# Reading an antibody interface with acylphosphatase, swap by swap

The surface this antibody Fv covers on bacterial acylphosphatase runs from one face of a helix across the neighboring β-strands. It offers hydrophobic side chains, exposed backbone and several charged residues.

Target sequence: MNKRLKITIEGEVQGVSFRYYAKAEADSLGLQGYIKNLPDGSVYVEVEGSDNALSKFVTWCHDGPKHAQVREINVDSVSELKGFKEFEIQFQ

Starting Fv: VH: QVQLVQSGAEVKKPGASVKVSCKASGYDIEYNPMNWMRQAPGQGLEWMGWIVNAKGLTKYADKFQGRVTFTLDTSISTAYMELSRLRSDDTAVYYCARLGLINGGPESYWGQGTLVTVSS VL: DVVMTQSPLSLPVTLGQPASISCRSSQSLLDSNGKNLLHWYLQKPGQSPQLLIYKASNRASGVPDRFSGSGSGTDFTLKISRVEAEDVGVYYCMQSLPYPYTFGQGTKLEIK

The predicted pose of the binder on its target:
């Protein structure tokens, strides 16, 4: 059973390779979606997968990569899937 | 609608442990942190830490490290806070809360509080 | 630990008059993105705390516009433009920049 999560990540999370390490984590968990930096310094993710894989991914997001400081995360769960084919880094 | 409902008041002796429950409805406690605070009678608020998911991360304020344990049971959407080796100065109202501090995120919600009285 | 100092600790106010509460932190609460991680809560008598203002100046959902927050770095202010009977309670500032999160001592607002 798959879900889609919308994740907003605040803190010192840009300029620390967050998106590249998040893609590596998502790929290893078999998750699909995308990640991007937002203009206010936060990071936004949409990600689809199994409950188990999503839980592990969100747990990773709370730690983040070396040099990141994750201060707050908000996760909204939705049942409607978008059918992402891979996990992509979006550049702005 | 998010709602956090806590277990009832408890009276304990010094040296005992207490476990306070916090049942969440209206959001998924698996993915978002559950914070715990306390407030001694007539005193201010004190943050104890947070937990996200049952196998994930906890953060404990250093003052409580080694005495407090947070757990989740996601099957019944319930968070728990257990405080051991109770002292009289642990007498307080204990709160679970979703702090709601992220722009455009969900509203802040606190449980109704659980009075724990530690007396000899 | 970051020490949060509120002033005054007791604030008697006449209905309809303005009120102002100060909160000072022992270190800057400005994060690397320019956000002040300082928040205000109200605890009404017999109730749990409620968020009023987050990140110094943003009103939480459902909070009347007579409440406003300002300040940056180490010095923050909560203002109530016209105090109403329902505003009675204890006001707390809280910081969420470094762990542990810490609260001010509280300011008890009462109607004269």
């Amino acid at each position: 059973m798959n879900k889609r999560l919308k994740i907003t990540i605040e803190g010192e999370v840009q300029g620390v390779s967050f998106r590249y390490y998040a893609k590596a984590e998502a790929d290893s968990l078999g998750l699909q979606g995308y990640i991007k930096n937002l203009p206010d310094g936060s990071v936004y993710v949409e990600v689809e997968g199994s409950d188990n894989a999503l839980s592990k991914f969100v747990t990773w997001c709370h730690d983040g990569p070396k040099h990141a400081q994750v201060r707050e995360i908000n996760v909204d769960s939705v049942s409607e899937l978008k059918g992402f084919k891979e996990f992509e880094i979006q550049f702005q | 609608q998010v709602q956090l409902v806590q277990s009832g008041a408890e009276v304990k002796k010094p040296g005992a442990s207490v476990k306070v429950s916090c049942k969440a409805s209206g959001y998924d406690i698996e993915y978002n942190p559950m914070n715990w605070m306390r407030q001694a009678p007539g005193q201010g608020l004190e943050w104890m830490g947070w937990i996200v998911n049952a196998k994930g991360l906890t953060k404990y304020a250093d003052k409580f490290q080694g005495r407090v344990t947070f757990t989740l049971d996601t099957s019944i959407s319930t968070a728990y806070m257990e405080l051991s080796r109770l002292r009289s100065d642990d007498t307080a109202v204990y709160y679970c809360a979703r702090l709601g501090l992220i722009n455009g995120g969900p509203e802040s919600y606190w449980g109704q509080g659980t009075l724990v009285t530690v007396s000899s | 630990d970051v020490v949060m100092t509120q002033s005054p600790l007791s604030l008697p106010v006449t209905l309809g008059q303005p009120a102002s509460i100060s909160c000072r932190s022992s270190q800057s609460l400005l994060d690397s993105n320019g956000k002040n991680l300082l928040h205000w809560y109200l605890q009404k008598p017999g109730q749990s705390p409620q968020l009023l203002i987050y990140k110094a100046s943003n009103r939480a959902s459902g909070v009347p516009d007579r409440f406003s927050g300002s300040g940056s770095g180490t010095d923050f202010t909560l203002k109530i433009s016209r105090v109403e009977a329902e505003d009675v309670g204890v006001y707390y500032c809280m910081q969420s920049l470094p762990y542990p999160y810490t609260f001010g001592q509280g300011t008890k607002l009462e109607i004269k």

Every structure and outcome here comes from computation, and none from measurement. H: and L: mark the antibody's heavy and light chains, and unprefixed residues belong to the target. Numbering is sequential along each chain. Each variant is compared with the parent sequence, the best design up to that point.

## H:G100R

Q: In the model, does H:G100R tighten or loosen the complex?

A: It tightens the modelled complex and enters the parent sequence. H:Gly100 in CDR-H3 has no lasting target contact, whereas arginine rests against Asn74. That added reach onto the strand probably outweighs the contact H:Tyr31 loses with Leu54.

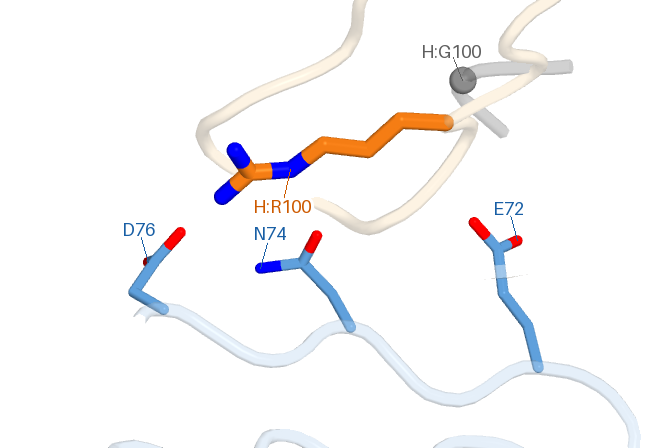
H:G100R near Glu72, Asn74 and Asp76, with the old side chain gray, the new one orange and target residues blue. The close-ups each come from a single predicted structure, whose polar contacts are dashed; some don't hold up in repeat predictions, and the text doesn't count them.

## H:R98M + L:D31A

Q: Does the H:R98M + L:D31A variant show enhanced predicted affinity over the parent sequence?

A: No, predicted affinity is greatly diminished, and the parent stays. H:Arg98 in CDR-H3 hydrogen-bonds to Asn74, a role methionine does not fill. In CDR-L1, L:Asp31 has no stable contact, and alanine only grazes Arg71. The lost bond is the likelier cause, though the swaps are not tested separately.

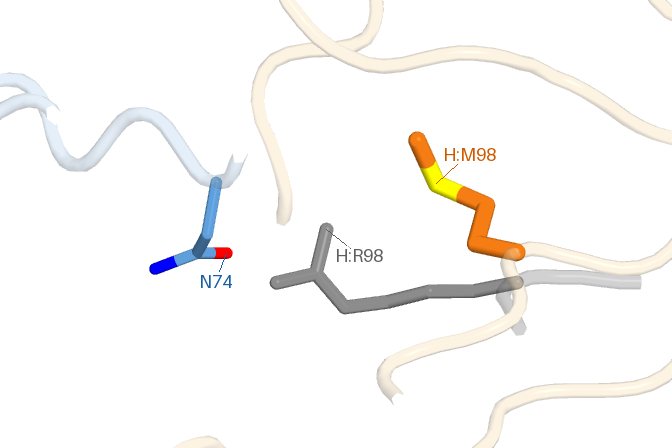
H:R98M beside target Asn74.

## H:L101I + L:K55H

Q: Is H:L101I + L:K55H expected to make the antibody a weaker binder?

A: Yes, much weaker in the prediction, so both swaps are dropped. Isoleucine keeps the CDR-H3 backbone hydrogen bond to Glu72. In CDR-L2, the shorter, mostly neutral histidine loses the salt bridge from L:Lys55 to Glu10. This plausibly drives the decline, even though L:Lys35 pairs with Glu10 instead.

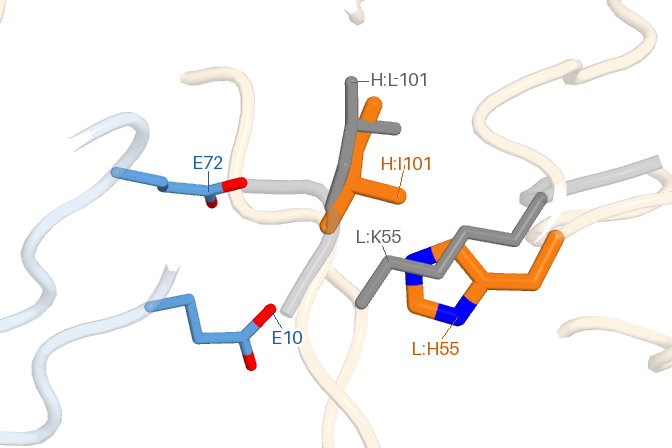
H:L101I + L:K55H with target Glu10 and Glu72.

## H:N53D

Q: Does H:N53D tighten or loosen the computed complex?

A: It loosens the computed complex and is set aside. H:Asn53 in CDR-H2 hydrogen-bonds to Thr59 on the helix, while aspartate merely brushes Ser55. The side chains are similar in size, so the cost may lie in exchanging a hydrogen-bond donor for a negative charge.

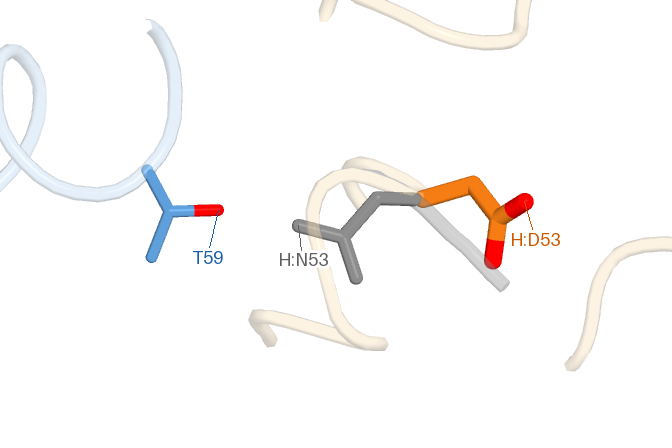
H:N53D beside target Thr59.

## H:N32H + H:W50A

Q: Does H:N32H + H:W50A enhance predicted affinity?

A: No, predicted affinity falls, and the parent stands. Histidine in CDR-H1 preserves the hydrogen bond from H:Asn32 to the Val75 backbone and also meets Asn74. H:Trp50 only skims His62, and alanine makes no lasting contact. Nearby, H:Asn53 trades its Thr59 bond for packing, and H:Leu57 leaves His62. The tryptophan may therefore brace CDR-H2, although either swap could be responsible.

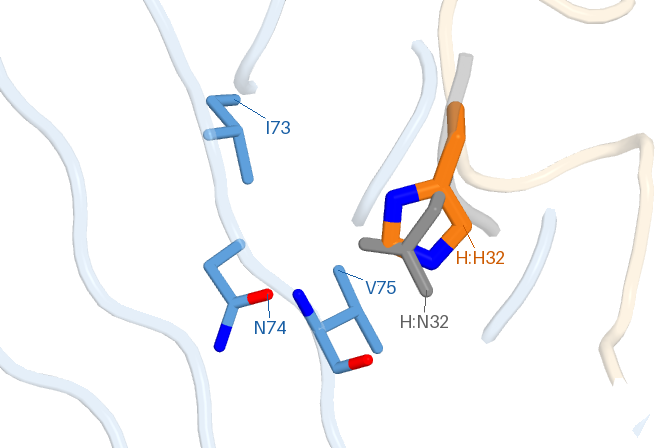
H:N32H with target Ile73, Asn74 and Val75.

## H:I102W

Q: Does H:I102W make this a weaker binder in the model?

A: Yes, modelled binding is weaker, so isoleucine stays. H:Ile102 in CDR-H3 lies across Thr8, Glu10, Glu72 and Asn74. Tryptophan loses Glu72 while retaining the others, suggesting that a compact, branched side chain fits across these strands better than a broad ring.

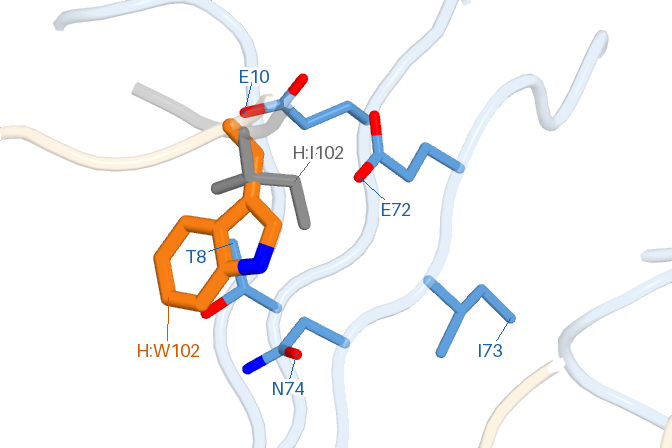
H:I102W among target Thr8, Glu10, Glu72, Ile73 and Asn74.

## H:N103A + L:L37Y

Q: In the model, does H:N103A + L:L37Y tighten or loosen the complex?

A: It tightens the modelled complex, and both swaps carry forward. Alanine in CDR-H3 gives up the hydrogen bonds from H:Asn103 to Glu10 and Asp40. In CDR-L1, where L:Leu37 hardly reaches Arg71, tyrosine lies against Arg71 and Glu10 and hydrogen-bonds to the latter. Its longer reach and hydroxyl offer a likely explanation, but the credit belongs to the pair.

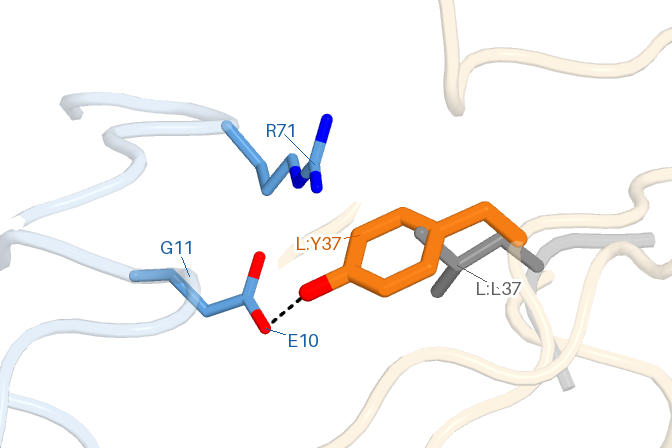
L:L37Y with target Glu10, Gly11 and Arg71.

## H:P33Y

Q: Does the H:P33Y variant show enhanced computed affinity?

A: No, computed affinity is comparable, and proline remains. H:Pro33 in CDR-H1 sits against His62. Tyrosine keeps that contact, hydrogen-bonds to His62 and reaches Ile73. Meanwhile H:Glu30 loses its bond to Ser55 and H:Leu57 leaves Thr59, so gains and losses may cancel.

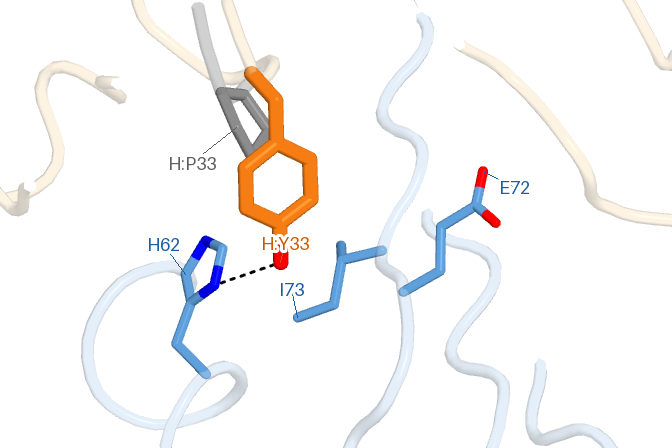
H:P33Y near target His62, Glu72 and Ile73.

## H:K55I + H:L99F

Q: Is H:K55I + H:L99F predicted to weaken binding?

A: No, predicted binding is essentially unchanged, and neither swap is kept. H:Lys55 in CDR-H2 grazes Asn52, and isoleucine grazes Ser55 instead. In CDR-H3, both H:Leu99 and its replacement only skim Glu72. These positions seem too marginal for hydrophobic swaps to bury much surface.

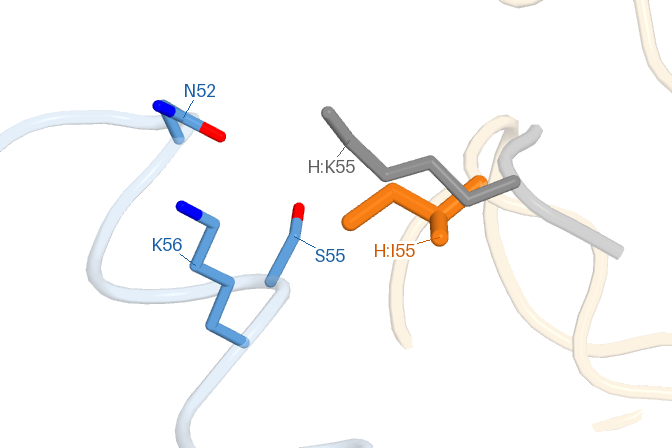
H:K55I near target Asn52, Ser55 and Lys56.

## H:P33Y + H:G104E

Q: Does H:P33Y + H:G104E tighten or loosen the modelled complex?

A: Neither; the modelled complex holds about as well, and the parent stays. Tyrosine again adds a hydrogen bond to His62, now also touching Glu72. In CDR-H3, H:Gly104 has no stable contact, and glutamate just brushes Thr8 and Tyr44. H:Arg98 exchanges its Asn74 bond for a salt bridge to Asp76, so contacts appear to be redistributed without net gain.

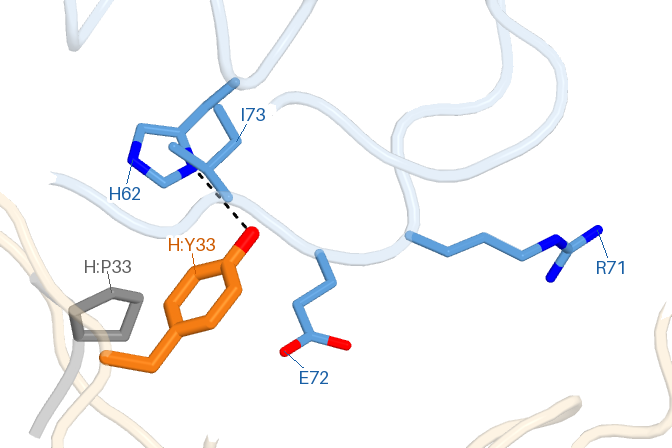
H:P33Y with target His62, Arg71, Glu72 and Ile73.

## H:L101F + L:S96R

Q: Does H:L101F + L:S96R enhance predicted affinity over the parent sequence?

A: Yes, predicted affinity is enhanced, and this variant becomes the parent. Phenylalanine preserves the backbone bond to Glu72. In CDR-L3, L:Ser96 has no lasting contact, but arginine forms a salt bridge with Glu72 and hydrogen-bonds to the Arg71 backbone.

Elsewhere, L:Lys35 pairs with Asp40, and L:Asp31 loses both its Arg71 salt bridge and its close approach to the like-charged Glu12. Better charge matching is a reasonable inference, though neither swap is isolated.

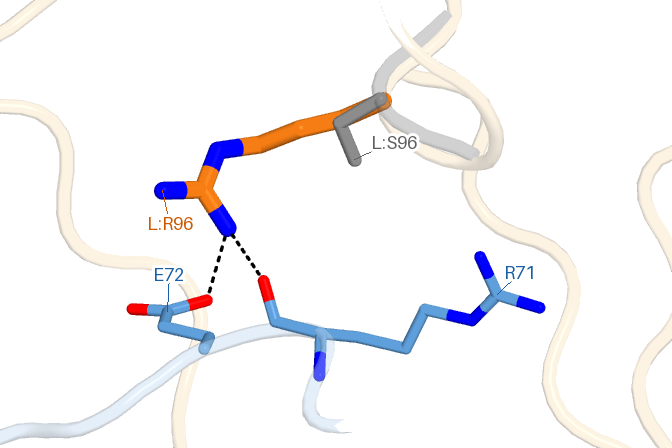
L:S96R beside target Arg71 and Glu72.

## H:V52L + H:N53W

Q: Does H:V52L + H:N53W make the antibody a weaker binder in the model?

A: Yes, modelled binding weakens, and the pair is discarded. Leucine maintains the contact between H:Val52 and His62 in CDR-H2. Tryptophan loses the Thr59 hydrogen bond and scarcely meets Ser55, while H:Leu57 also leaves Thr59. As with H:N53D, the missing bond is a likely cause.

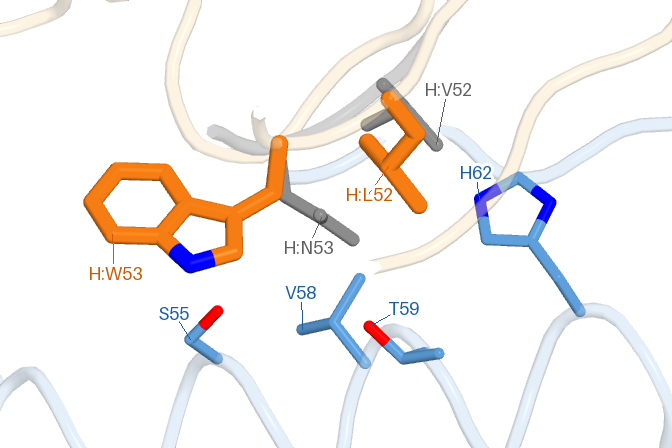
H:V52L + H:N53W with target Ser55, Val58, Thr59 and His62.

## H:N32S + H:F101H

Q: Does H:N32S + H:F101H tighten or loosen the predicted complex?

A: It loosens the predicted complex, so the parent stands. Serine, perhaps too short, loses the bond from H:Asn32 to the Val75 backbone. Histidine keeps the CDR-H3 backbone bond to Glu72, but L:Arg96 loses its bond to Arg71. Either region could account for the decline.

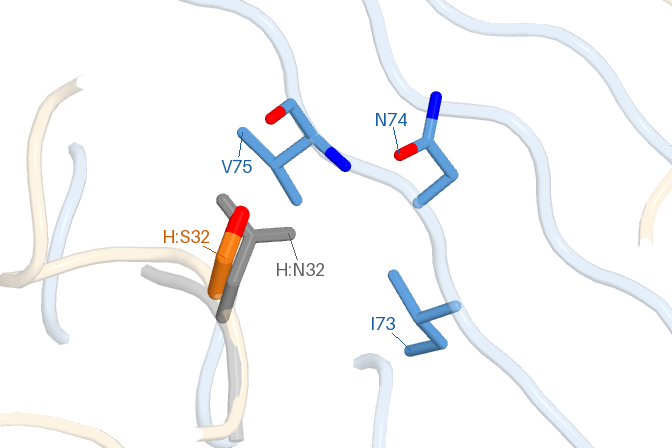
H:N32S with target Ile73, Asn74 and Val75.

## H:N32F + L:K55H

Q: Does the H:N32F + L:K55H variant show enhanced computed affinity?

A: No, computed affinity is sharply diminished, and neither swap survives. The phenylalanine ring cannot hydrogen-bond to the Val75 backbone and only brushes Ile73 and Val75. Histidine again forfeits the Glu10 salt bridge, merely grazing Glu72. Both variants containing L:K55H fare very poorly, which implicates that swap without isolating it.

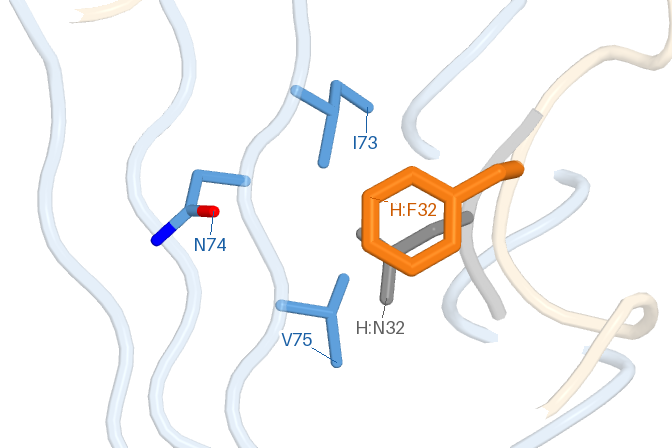
H:N32F with target Ile73, Asn74 and Val75.

## H:N32K

Q: Is H:N32K expected to make this a weaker binder?

A: No, expected binding is about the same, and asparagine stays. Lysine lacks asparagine's packing against Val75 but still hydrogen-bonds to its backbone. Some helix contacts fade, while H:Ala103 meets Asn74 and L:Tyr37 regains a bond to Glu10. A donor that reaches the strand seems to matter more here than its exact shape.

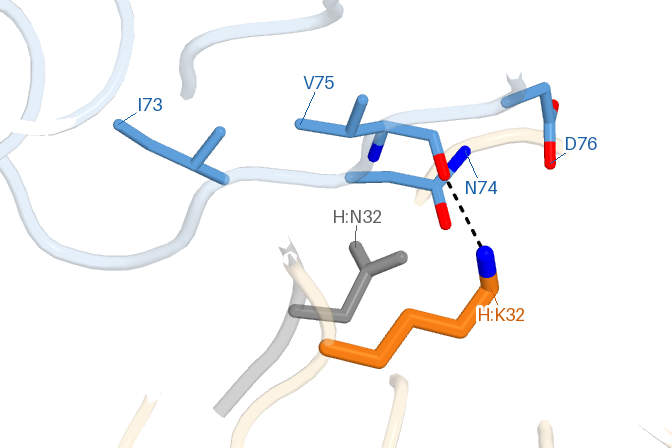
H:N32K with target Ile73, Asn74, Val75 and Asp76.

## H:W50L + H:F101P

Q: In the model, does H:W50L + H:F101P tighten or loosen the complex?

A: It loosens the modelled complex greatly, and the parent is retained. Leucine loses the faint touch of H:Trp50 on His62. Proline loses the backbone bond to Glu72 and only skims Asn74, while neighboring H:Ile102 leaves Thr8, Glu10 and Glu72. Proline lacks a backbone NH and restricts loop geometry, so it probably disrupts CDR-H3, though H:W50L may contribute.

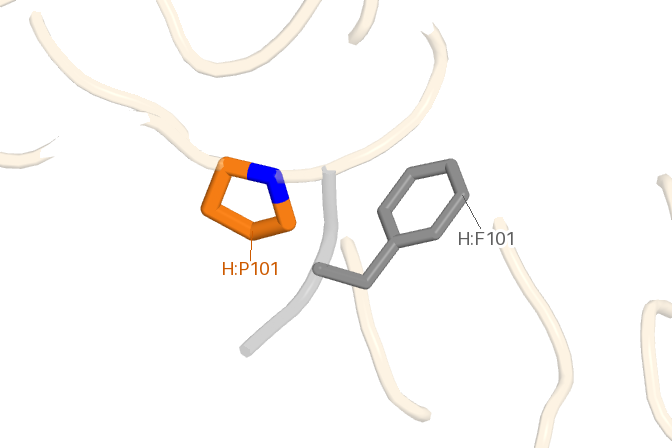
H:F101P with the old binder laid onto the new pose, and no target residue close enough to be drawn.

## The resulting design

The best design combines H:G100R + H:L101F + H:N103A + L:L37Y + L:S96R. It is predicted to bind far better than the starting Fv, and its interface is modelled with confidence.

Final Fv: VH: QVQLVQSGAEVKKPGASVKVSCKASGYDIEYNPMNWMRQAPGQGLEWMGWIVNAKGLTKYADKFQGRVTFTLDTSISTAYMELSRLRSDDTAVYYCARLRFIAGGPESYWGQGTLVTVSS VL: DVVMTQSPLSLPVTLGQPASISCRSSQSLLDSNGKNYLHWYLQKPGQSPQLLIYKASNRASGVPDRFSGSGSGTDFTLKISRVEAEDVGVYYCMQRLPYPYTFGQGTKLEIK

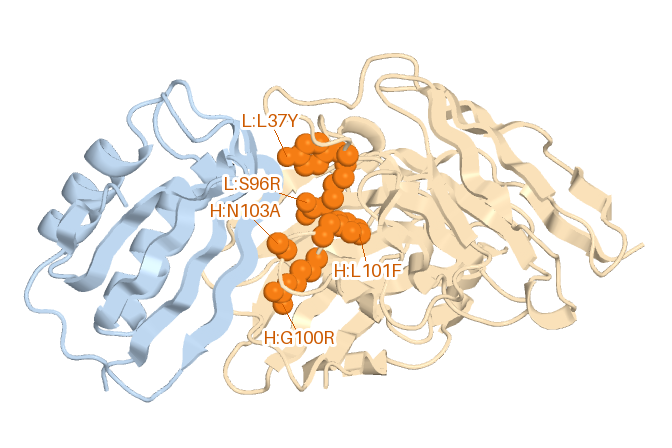
The whole final complex, with the target pale blue, the binder pale orange and side chains that differ from the start as orange spheres.

## What this target wants from a binder

Along the strand from Arg71 to Val75, the predictions favor hydrogen bonding and close fit. They favor a donor such as H:Asn32 for the Val75 backbone, H:Arg98 and H:Arg100 at Asn74, and a backbone at H:Phe101 able to bond with Glu72. Compact, branched H:Ile102 spans the neighboring strands.

At the acidic patch of Glu10, Asp40 and Glu72, the favored models use long, positive side chains: L:Lys55, L:Lys35 and L:Arg96. Beside them, the ring of L:Tyr37 covers Glu10 and Arg71. On the helix, they retain the neutral amide of H:Asn53 at Thr59, aromatic H:Tyr31 against Leu54 and Val58, and hydrophobic residues around His62.

The predictions argue against tryptophan in place of H:Ile102, and against aspartate or tryptophan in place of H:Asn53. With less certainty, because the evidence comes from paired swaps, they also disfavor proline in place of H:Phe101, losing the Val75 backbone bond, and replacing H:Trp50, H:Arg98 or L:Lys55.